Substitutions in a nanobody against an alphaproteobacterial metal-binding protein

The target was a metal-binding protein from Alphaproteobacteria.

Target sequence: MAAPGVTVFVCVSCRDGGDADMRPGALLLEALRARLTERKLDIAVEPVECLAVCKRPATVAFAGDGKWTYVIGDLDGGVHVDELIDSAQSFAATDNGIVAWKDRPACFKKGVVSRTPPLR

Starting nanobody (VHH), numbered sequentially along the chain: QVQLQESGGGLVQSGGSLRLSCAASRNISSFDGIGWYRQAPGNQRELVASIFRKGSTFYVDSVKGRFTISRDIAENTVYLQMNSLNPEDTAVYYCKGLRFSKKELVEYWGKGTQVTVSS

Modelled complex:
């Protein structure tokens, strides 16, 4: 079965350091899954407990084999679901995870916290 | 002790409207978000709409433009205004609250309210 080209990890809890007010990830995850199911989009979405970016919730990571991993913060399930899906699709279409700046929705510009090179 | 109680369900003709209420026993501002879910017979419970702590809202495509989620913080109540109903909207509707407490996210569910849309 072909790999989906991206996995979107959604931080479902804001842990460690700044957690009291920052916990929107579980609702973001549910909204993402609902939209992906309705539109029959094949994007893998997985919960994670923490991405260590609790001061900029909600937070996701885009990952794929041989691709740079991006961490994106400041996400809101009522605002960014469609931009996130567009971003994940663009990421999936690349060989190395690097989407040209001009092709990034806003959440994939200012919201990027970090990127990490692939292992190998 | 957190409790959620739905009301406002009933029988309505196609094209009609209903307003559901979800009354909380505790300040709704303490929830990360509150959402409406529905379950038709033989189906999985599915998200319909959510209102997040900051007031932003999410709707699934099948209800967007027809349903409106809102809240009244003073009354500790979340509403779902359902317009242009059709028989496919027939389901038990549940209110769910998500609240972070003591390092874990806790889900609170109401008992559900039946909505039946006749042709």
């Amino acid at each position: 079965m072909a790999a989906p080209g991206v996995t979107v990890f959604v931080c479902v809890s804001c842990r460690d350091g700044g957690d009291a007010d920052m916990r929107p990830g579980a609702l973001l995850l549910e909204a993402l899954r609902a939209r992906l199911t309705e539109r029959k989009l094949d994007i893998a979405v997985e919960p994670v407990e923490c991405l260590a970016v609790c001061k900029r919730p909600a937070t996701v990571a885009f990952a794929g084999d041989g691709k740079w991993t991006y961490v994106i913060g400041d996400l809101d399930g009522g605002v960014h679901v469609d931009e996130l899906i567009d971003s994940a699709q663009s990421f999936a279409a690349t060989d190395n995870g690097i989407v040209a700046w001009k092709d990034r929705p806003a959440c994939f510009k200012k919201g990027v916290v970090s990127r990490t090179p692939p292992l190998r | 002790q957190v409790q959620l109680q739905e009301s406002g369900g009933g029988l309505v003709q196609s094209g009609g409207s209903l307003r559901l209420s979800c009354a909380a026993s505790r300040n709704i501002s303490s929830f990360d978000g509150i959402g409406w879910y529905r379950q038709a017979p033989g189906n999985q419970r599915e998200l319909v709409a959510s209102i997040f702590r900051k007031g932003s809202t999410f709707y699934v495509d099948s209800v967007k433009g027809r349903f409106t989620i809102s809240r009244d913080i003073a009354e500790n109540t979340v509403y779902l205004q359902m317009n242009s109903l059709n028989p496919e909207d027939t389901a038990v509707y549940y209110c769910k609250g998500l609240r972070f407490s003591k390092k874990e996210l806790v889900e609170y569910w109401g008992k559900g309210t039946q909505v039946t849309v006749s042709s």

All structures and effects on binding were computed, and none was measured.

1. The first design carried F52L in CDR2 of the binder, where F52 lay against target L27, G77 and G78. Predicted affinity decreased sharply, and no reliable complex was obtained. Leucine is hydrophobic but lacks the broad, flat ring that probably suited this glycine-lined surface. The starting nanobody remained the current lead.

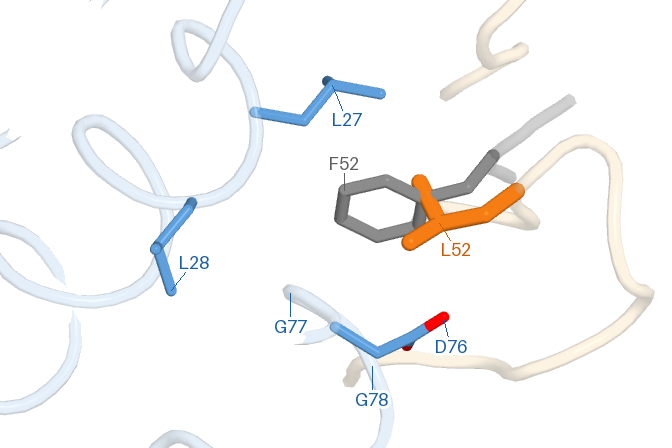
F52L near target L27, G77 and G78, with the old side chain in gray, the new one in orange and target residues in blue. These views use one predicted model apiece and draw its polar contacts as dashes; the discussion ignores those that don't recur across predictions.

2. R53V replaced a CDR2 arginine that only grazed target D21. Predicted affinity decreased, and the substitution was dropped. The valine rested against target M22, and binder K54 gained a salt bridge with target D16. These apparently favorable contacts did not explain the decrease.

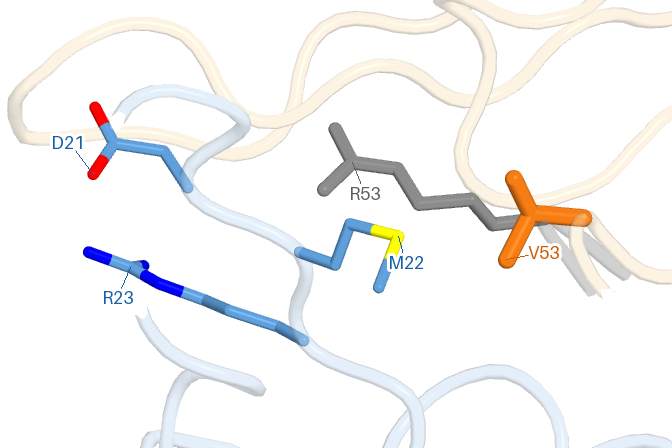
R53V beside target D21, M22 and R23.

3. F58Y added a hydroxyl to a CDR2 ring that contacted target A31, R35 and V81. The result was a large decrease in predicted affinity, and the binder could not be placed with confidence. The site may have had too little room for a longer side chain, or no partner for a partly buried polar group.

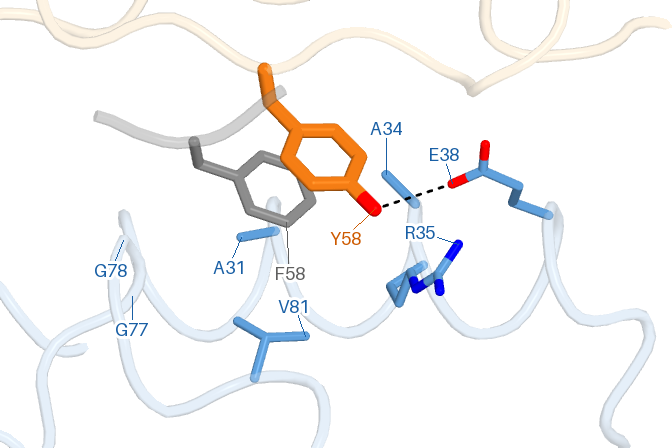
F58Y among target A31, A34, R35 and V81.

4. This design combined G33P in CDR1 with L98P and E107N in CDR3. Binder G33 had marginal contact with target L27, binder L98 packed against the same leucine, and binder E107 sat near the like charge of target E30. Predicted affinity decreased steeply, with no dependable binding pose. Proline restricts the backbone and removes an amide hydrogen, so either proline could have distorted its loop and outweighed any relief of repulsion. The individual effects were not separated.

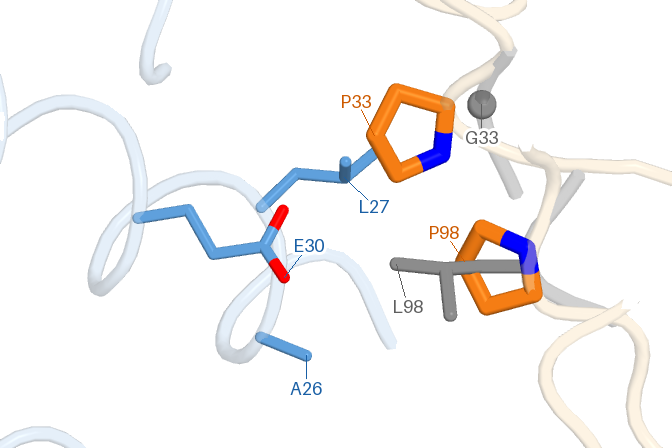
L98P and G33P laid onto the earlier design's pose, near target A26, L27 and E30.

5. F58L put a smaller, aliphatic side chain in place of the CDR2 ring that touched target A31, R35 and V81. Predicted affinity increased, and this design became the current lead. The binder shifted, bringing L58 against target E30 and A31. Binder F52 and L98 now also reached target E30, and binder F100 reached target V12. In exchange, F52 left target G77 and G78, and binder S56 lost its hydrogen bond to target D76. Reduced bulk probably let the binder settle more favorably against the helix, consistent with the poor tolerance of tyrosine here.

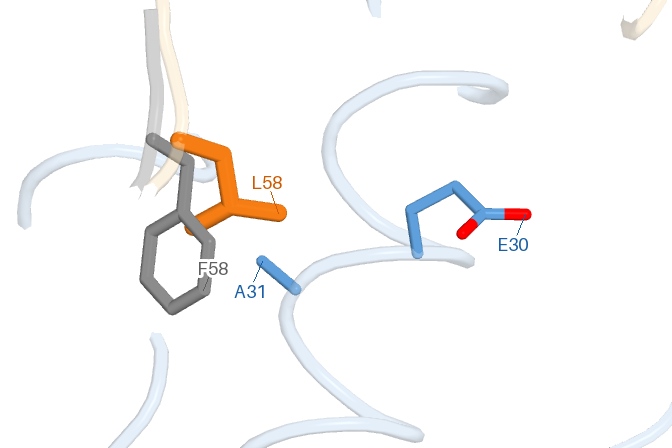
F58L beside target E30 and A31, with the old binder laid onto the new pose.

6. K103R exchanged one positive residue for another in CDR3, where the lysine leaned on target E49. A large decrease in predicted affinity followed, and the model gave no trustworthy complex. Arginine ordinarily pairs well with glutamate, so the local chemistry offered no clear explanation. The lysine was retained.

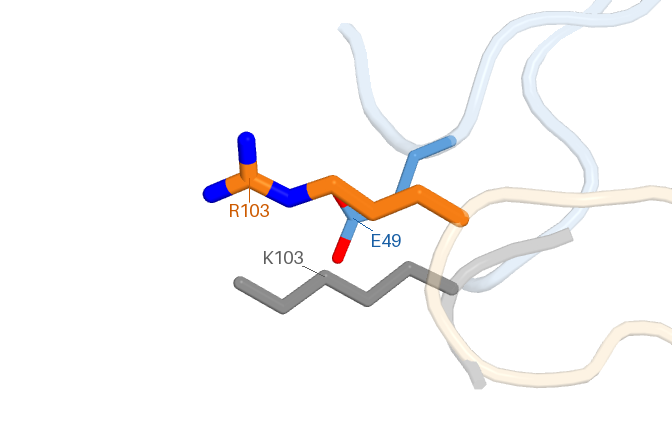
K103R laid onto the earlier design's pose, next to target E49.

7. V106N introduced a polar amide at a CDR3 position that had no persistent contact with the target. Predicted affinity increased, making the design with F58L and V106N the current lead. The asparagine made no lasting contact either. Any benefit was presumably indirect, perhaps through loop conformation or better compatibility with solvent.

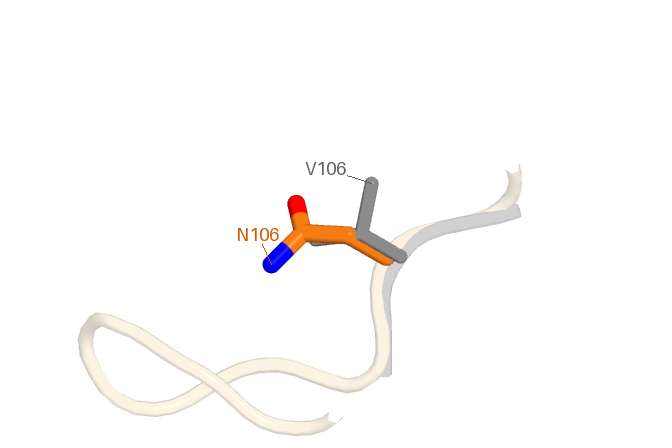
V106N, with no target residue close enough to be drawn.

8. E104K reversed the charge of a CDR3 residue that did not consistently touch the target. Predicted affinity was essentially unchanged, and the substitution was not carried forward. The lysine also found no stable partner, which probably explained why its charge mattered so little.

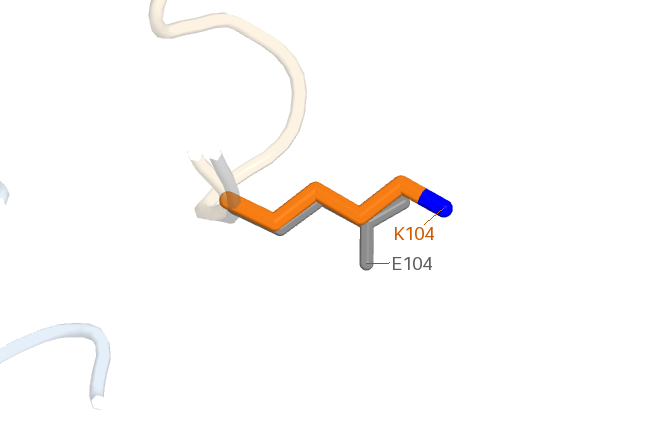
E104K, with no target residue within drawing range.

9. R53G in CDR2 was combined with S101E and K103R in CDR3. In the current lead, R53 donated a hydrogen bond to the backbone of target D21 and packed against D21 and M22, while lying near the like charge of target R23. Binder S101 had no regular partner, and binder K103 touched target E49. Predicted affinity decreased, so the current lead stood. In a shifted pose, the G53 backbone formed hydrogen bonds with target D16 and A20, R103 made a salt bridge with target E49, and E101 remained unengaged. Binder D32 gained a salt bridge with target R15 and a backbone hydrogen bond with target R23, and binder I34 met target M22. However, binder F52 lost target E30, and binder K54 lost target D16 and M22. These losses may have outweighed the gains, although this design alone could not assign them to one substitution.

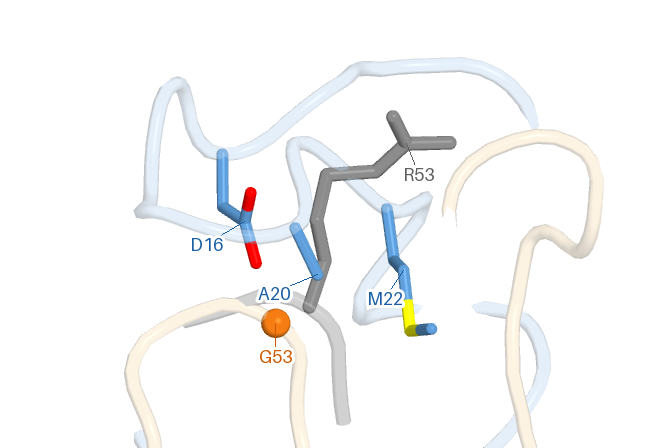
R53G near target D16, A20 and M22, with the old binder laid onto the new pose.

10. F100D placed a carboxylate where a CDR3 phenyl ring had rested on target V12, S13 and R23. Predicted affinity decreased markedly, and no well-defined complex emerged. Although aspartate can pair with arginine, it probably could not replace the ring's broad nonpolar contact, and it would be costly to shield from water beside a valine.

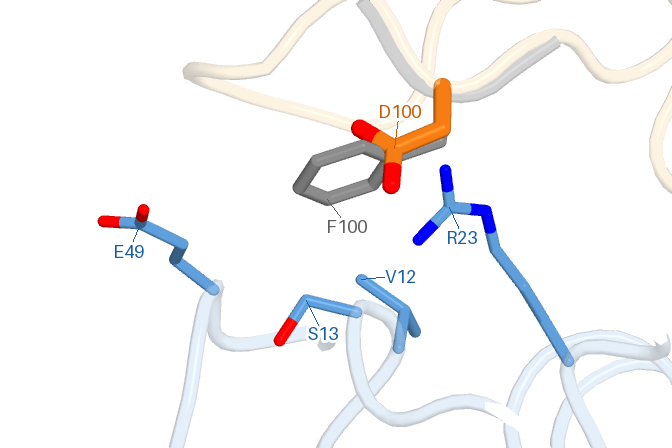
F100D laid onto the earlier design's pose, among target V12, S13, R23 and E49.

11. D32R reversed the charge of the CDR1 aspartate that packed against target R23 and formed a salt bridge with it. This caused a large decrease in predicted affinity and left the binder's placement uncertain. The likely reason was that an attractive pair had become two bulky, mutually repelling arginines.

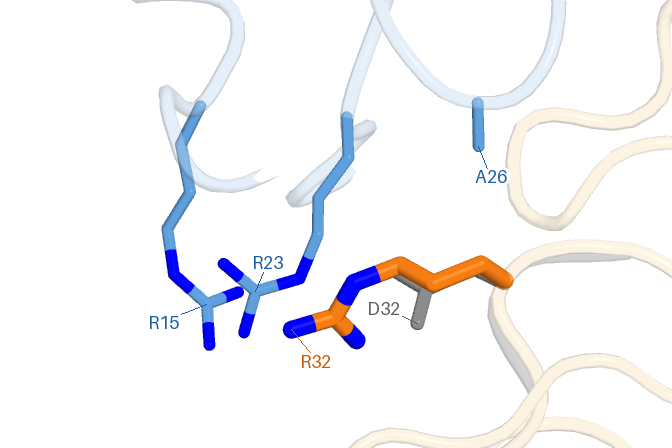
D32R laid onto the earlier design's pose, near target R15, R23 and A26.

12. L105S shortened a CDR3 side chain that lay across target V12 and A26. Predicted affinity decreased strongly, and the complex could not be modelled reliably. A small, polar serine probably failed to cover the nonpolar patch that leucine had occupied.

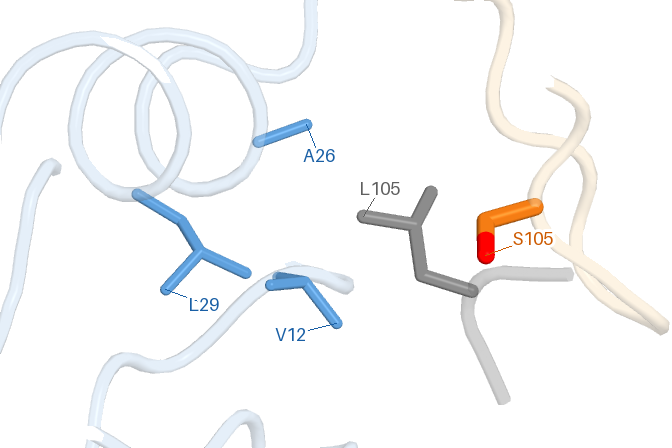
L105S beside target V12, A26 and L29.

13. R53G was made alone, removing the CDR2 side chain that engaged target D21 and M22 and approached target R23. The decrease in predicted affinity was large. The binder shifted, and the glycine formed backbone hydrogen bonds with target D19 and A20. Binder D32 gained the same contacts as in design 9, and binder F52 traded target E30 for P24. Binder K54 again lost target D16 and M22. Glycine was therefore sufficient to move the binder in this background, and the new contacts apparently did not make up for those lost. The milder decrease in design 9 suggested that S101E, K103R or both had partly compensated.

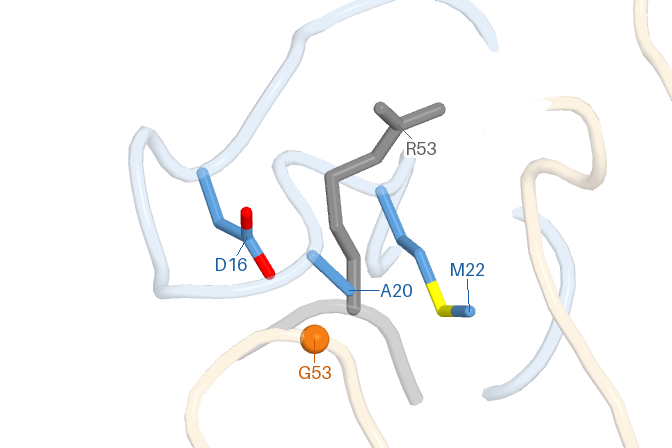
R53G alone near target D16, A20 and M22, with the old binder superimposed on the new pose.

14. D32N kept the approximate shape of the CDR1 aspartate paired with target R23 but removed its charge. Predicted affinity decreased sharply, and no credible pose was found. Because a neutral residue of similar size was poorly tolerated, as arginine had been, the negative charge itself appeared to matter.

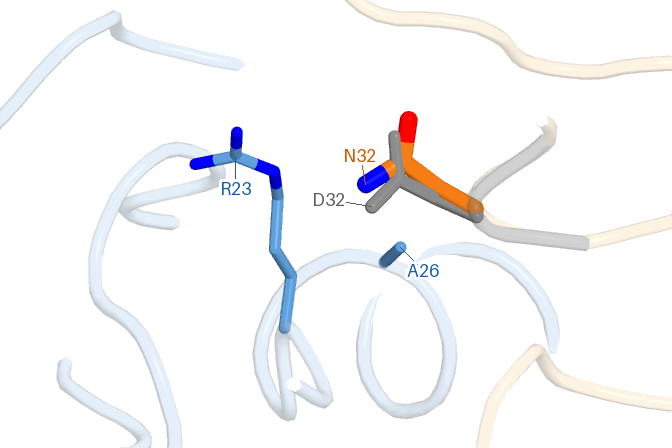
D32N laid onto the earlier design's pose, beside target R23 and A26.

15. This design joined R53G and S56K in CDR2 with R99I in CDR3. Binder R53 had engaged target D21 and M22, binder S56 had only brushed target L27, and binder R99 had no sustained contact. Predicted affinity increased, and all three substitutions passed into the current lead. K56 packed against target L27 and formed a salt bridge with target D76, making use of both its hydrocarbon stem and its charged tip. G53 only skimmed target D21 and M22, and I99 found no steady partner. Binder K54 again lost target D16 and M22, but the shift seen in designs 9 and 13 did not occur. Since R53G alone had been unfavorable, the gain evidently depended on its companions. The contacts pointed to K56, which may have held the binder in place, but its effect was not isolated from that of R99I.

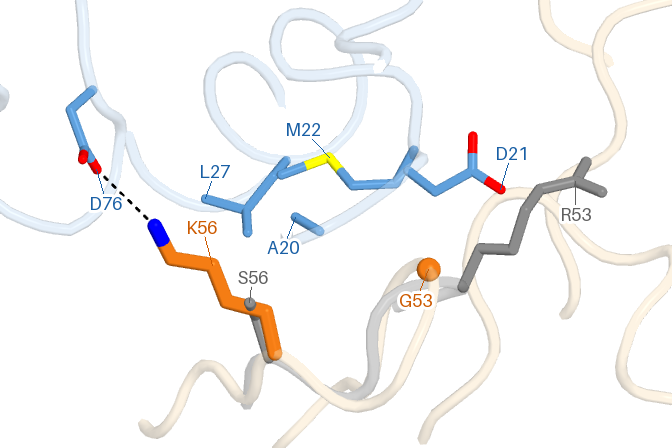
R53G and S56K with target A20, D21, M22, L27 and D76.

16. K103R was made in the new background, where the CDR3 lysine still contacted target E49. Predicted affinity stayed about the same, and the current lead was kept. The arginine preserved the packing and added a salt bridge with target E49, while binder K54 gained a backbone hydrogen bond to target D19. An exposed salt bridge may contribute little because water competes for both partners. The contrast with design 6 indicated that tolerance of this substitution depended on the rest of the binder.

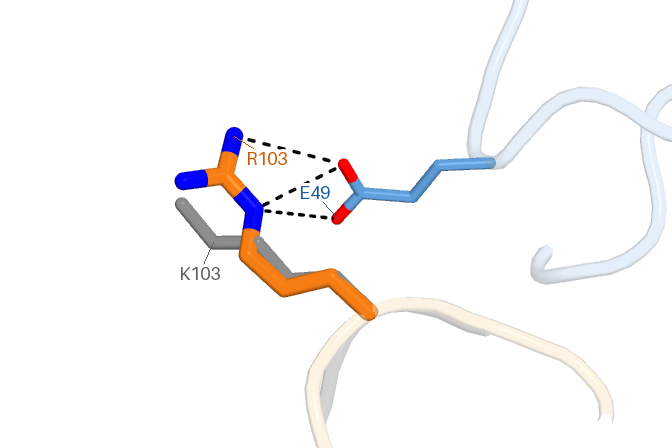
K103R next to target E49.

17. E104K was also repeated in this background, at a CDR3 glutamate that still lacked a consistent target partner. There was no appreciable change in predicted affinity, and the glutamate stayed. The lysine again formed no durable contact, supporting the view that this position lay outside the interface.

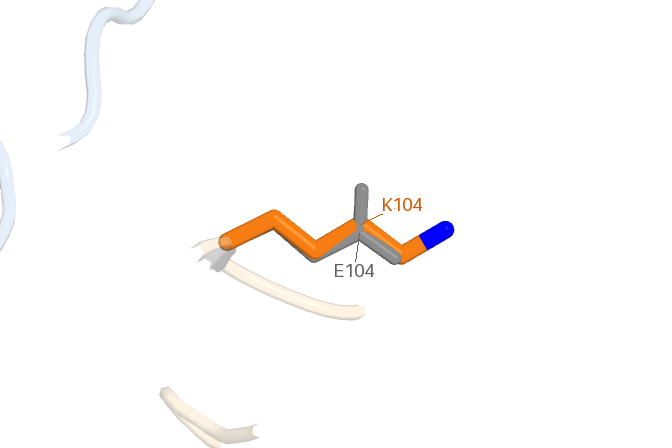
E104K in the later background, with no target residue near enough to show.

18. F100T put a small, branched residue in place of the CDR3 ring that covered target V12, S13 and R23. Predicted affinity decreased greatly. Threonine still touched target V12 and R23 but no longer reached S13, and binder L105 lost contact with target A26. Together with design 10, this suggested that the ring's size and nonpolar surface mattered, both for its own packing and for supporting L105.

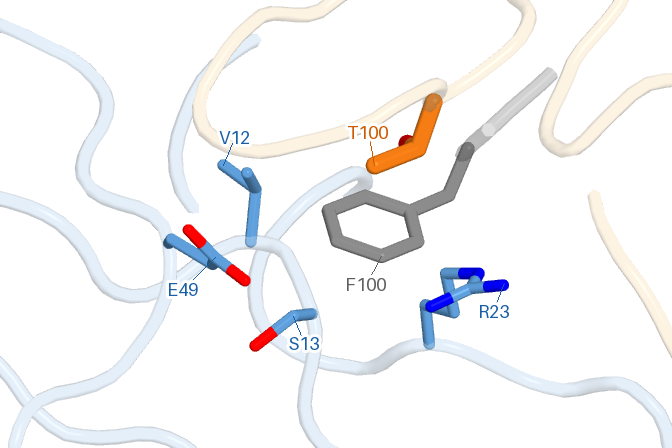
F100T among target V12, S13, R23 and E49.

19. F52N and L58W in CDR2 were combined with F100Y in CDR3. Binder F52 had contacted target A26, L27 and E30, binder L58 had touched target E30 and A31, and binder F100 had covered target V12, S13 and R23. Predicted affinity showed a large decrease, and the binding mode could not be resolved with confidence. Loss of the ring at position 52 and added bulk at position 58 echoed designs 1 and 3. Either could have been responsible, so the effect of tyrosine at position 100 remained unknown.

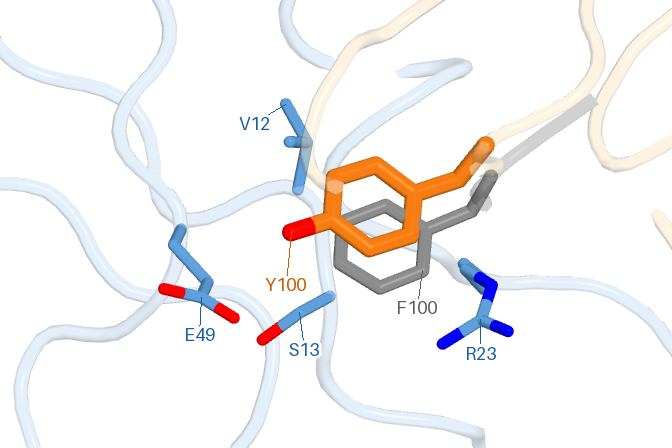
F100Y among target V12, S13, R23 and E49.

Design 15 was the best overall. It carried R53G, S56K, F58L, R99I and V106N, its interface was modelled with confidence, and its predicted affinity was far higher than that of the starting nanobody.

Final sequence: QVQLQESGGGLVQSGGSLRLSCAASRNISSFDGIGWYRQAPGNQRELVASIFGKGKTLYVDSVKGRFTISRDIAENTVYLQMNSLNPEDTAVYYCKGLIFSKKELNEYWGKGTQVTVSS

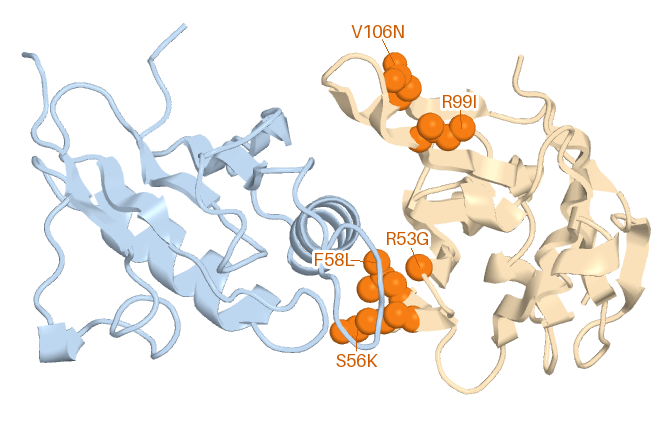
The whole final complex, with the target in pale blue, the binder in pale orange and side chains that differ from the start as orange spheres.

The predictions favored a binder that covered the target helix around A26, L27, E30 and A31, and the adjoining V12 loop, with closely fitting nonpolar side chains. On the binder, this meant phenylalanine at positions 52 and 100, leucine at 105, and leucine in preference to an aromatic ring at 58. Complementary charges flanked this packing: binder D32 faced target R23, and binder K56, tested only in combination, faced target D76. The final model also placed binder Y37, K96 and L98 against target E30, binder L47 against target A34, and binder D61 in a salt bridge with target R35, although none of these was varied alone.

The predictions disfavored smaller or polar replacements for binder F52, F100 and L105, extra bulk at position 58, loss of the negative charge at 32, and the combination containing prolines at 33 and 98. Glycine at 53 was favored only alongside S56K and R99I. Arginine at 103 offered no advantage over lysine as a single substitution, either charge was tolerated at 104, and asparagine was preferred to valine at 106. Additional polar contacts did not reliably increase predicted affinity, particularly when they came with a loss of packing against the helix.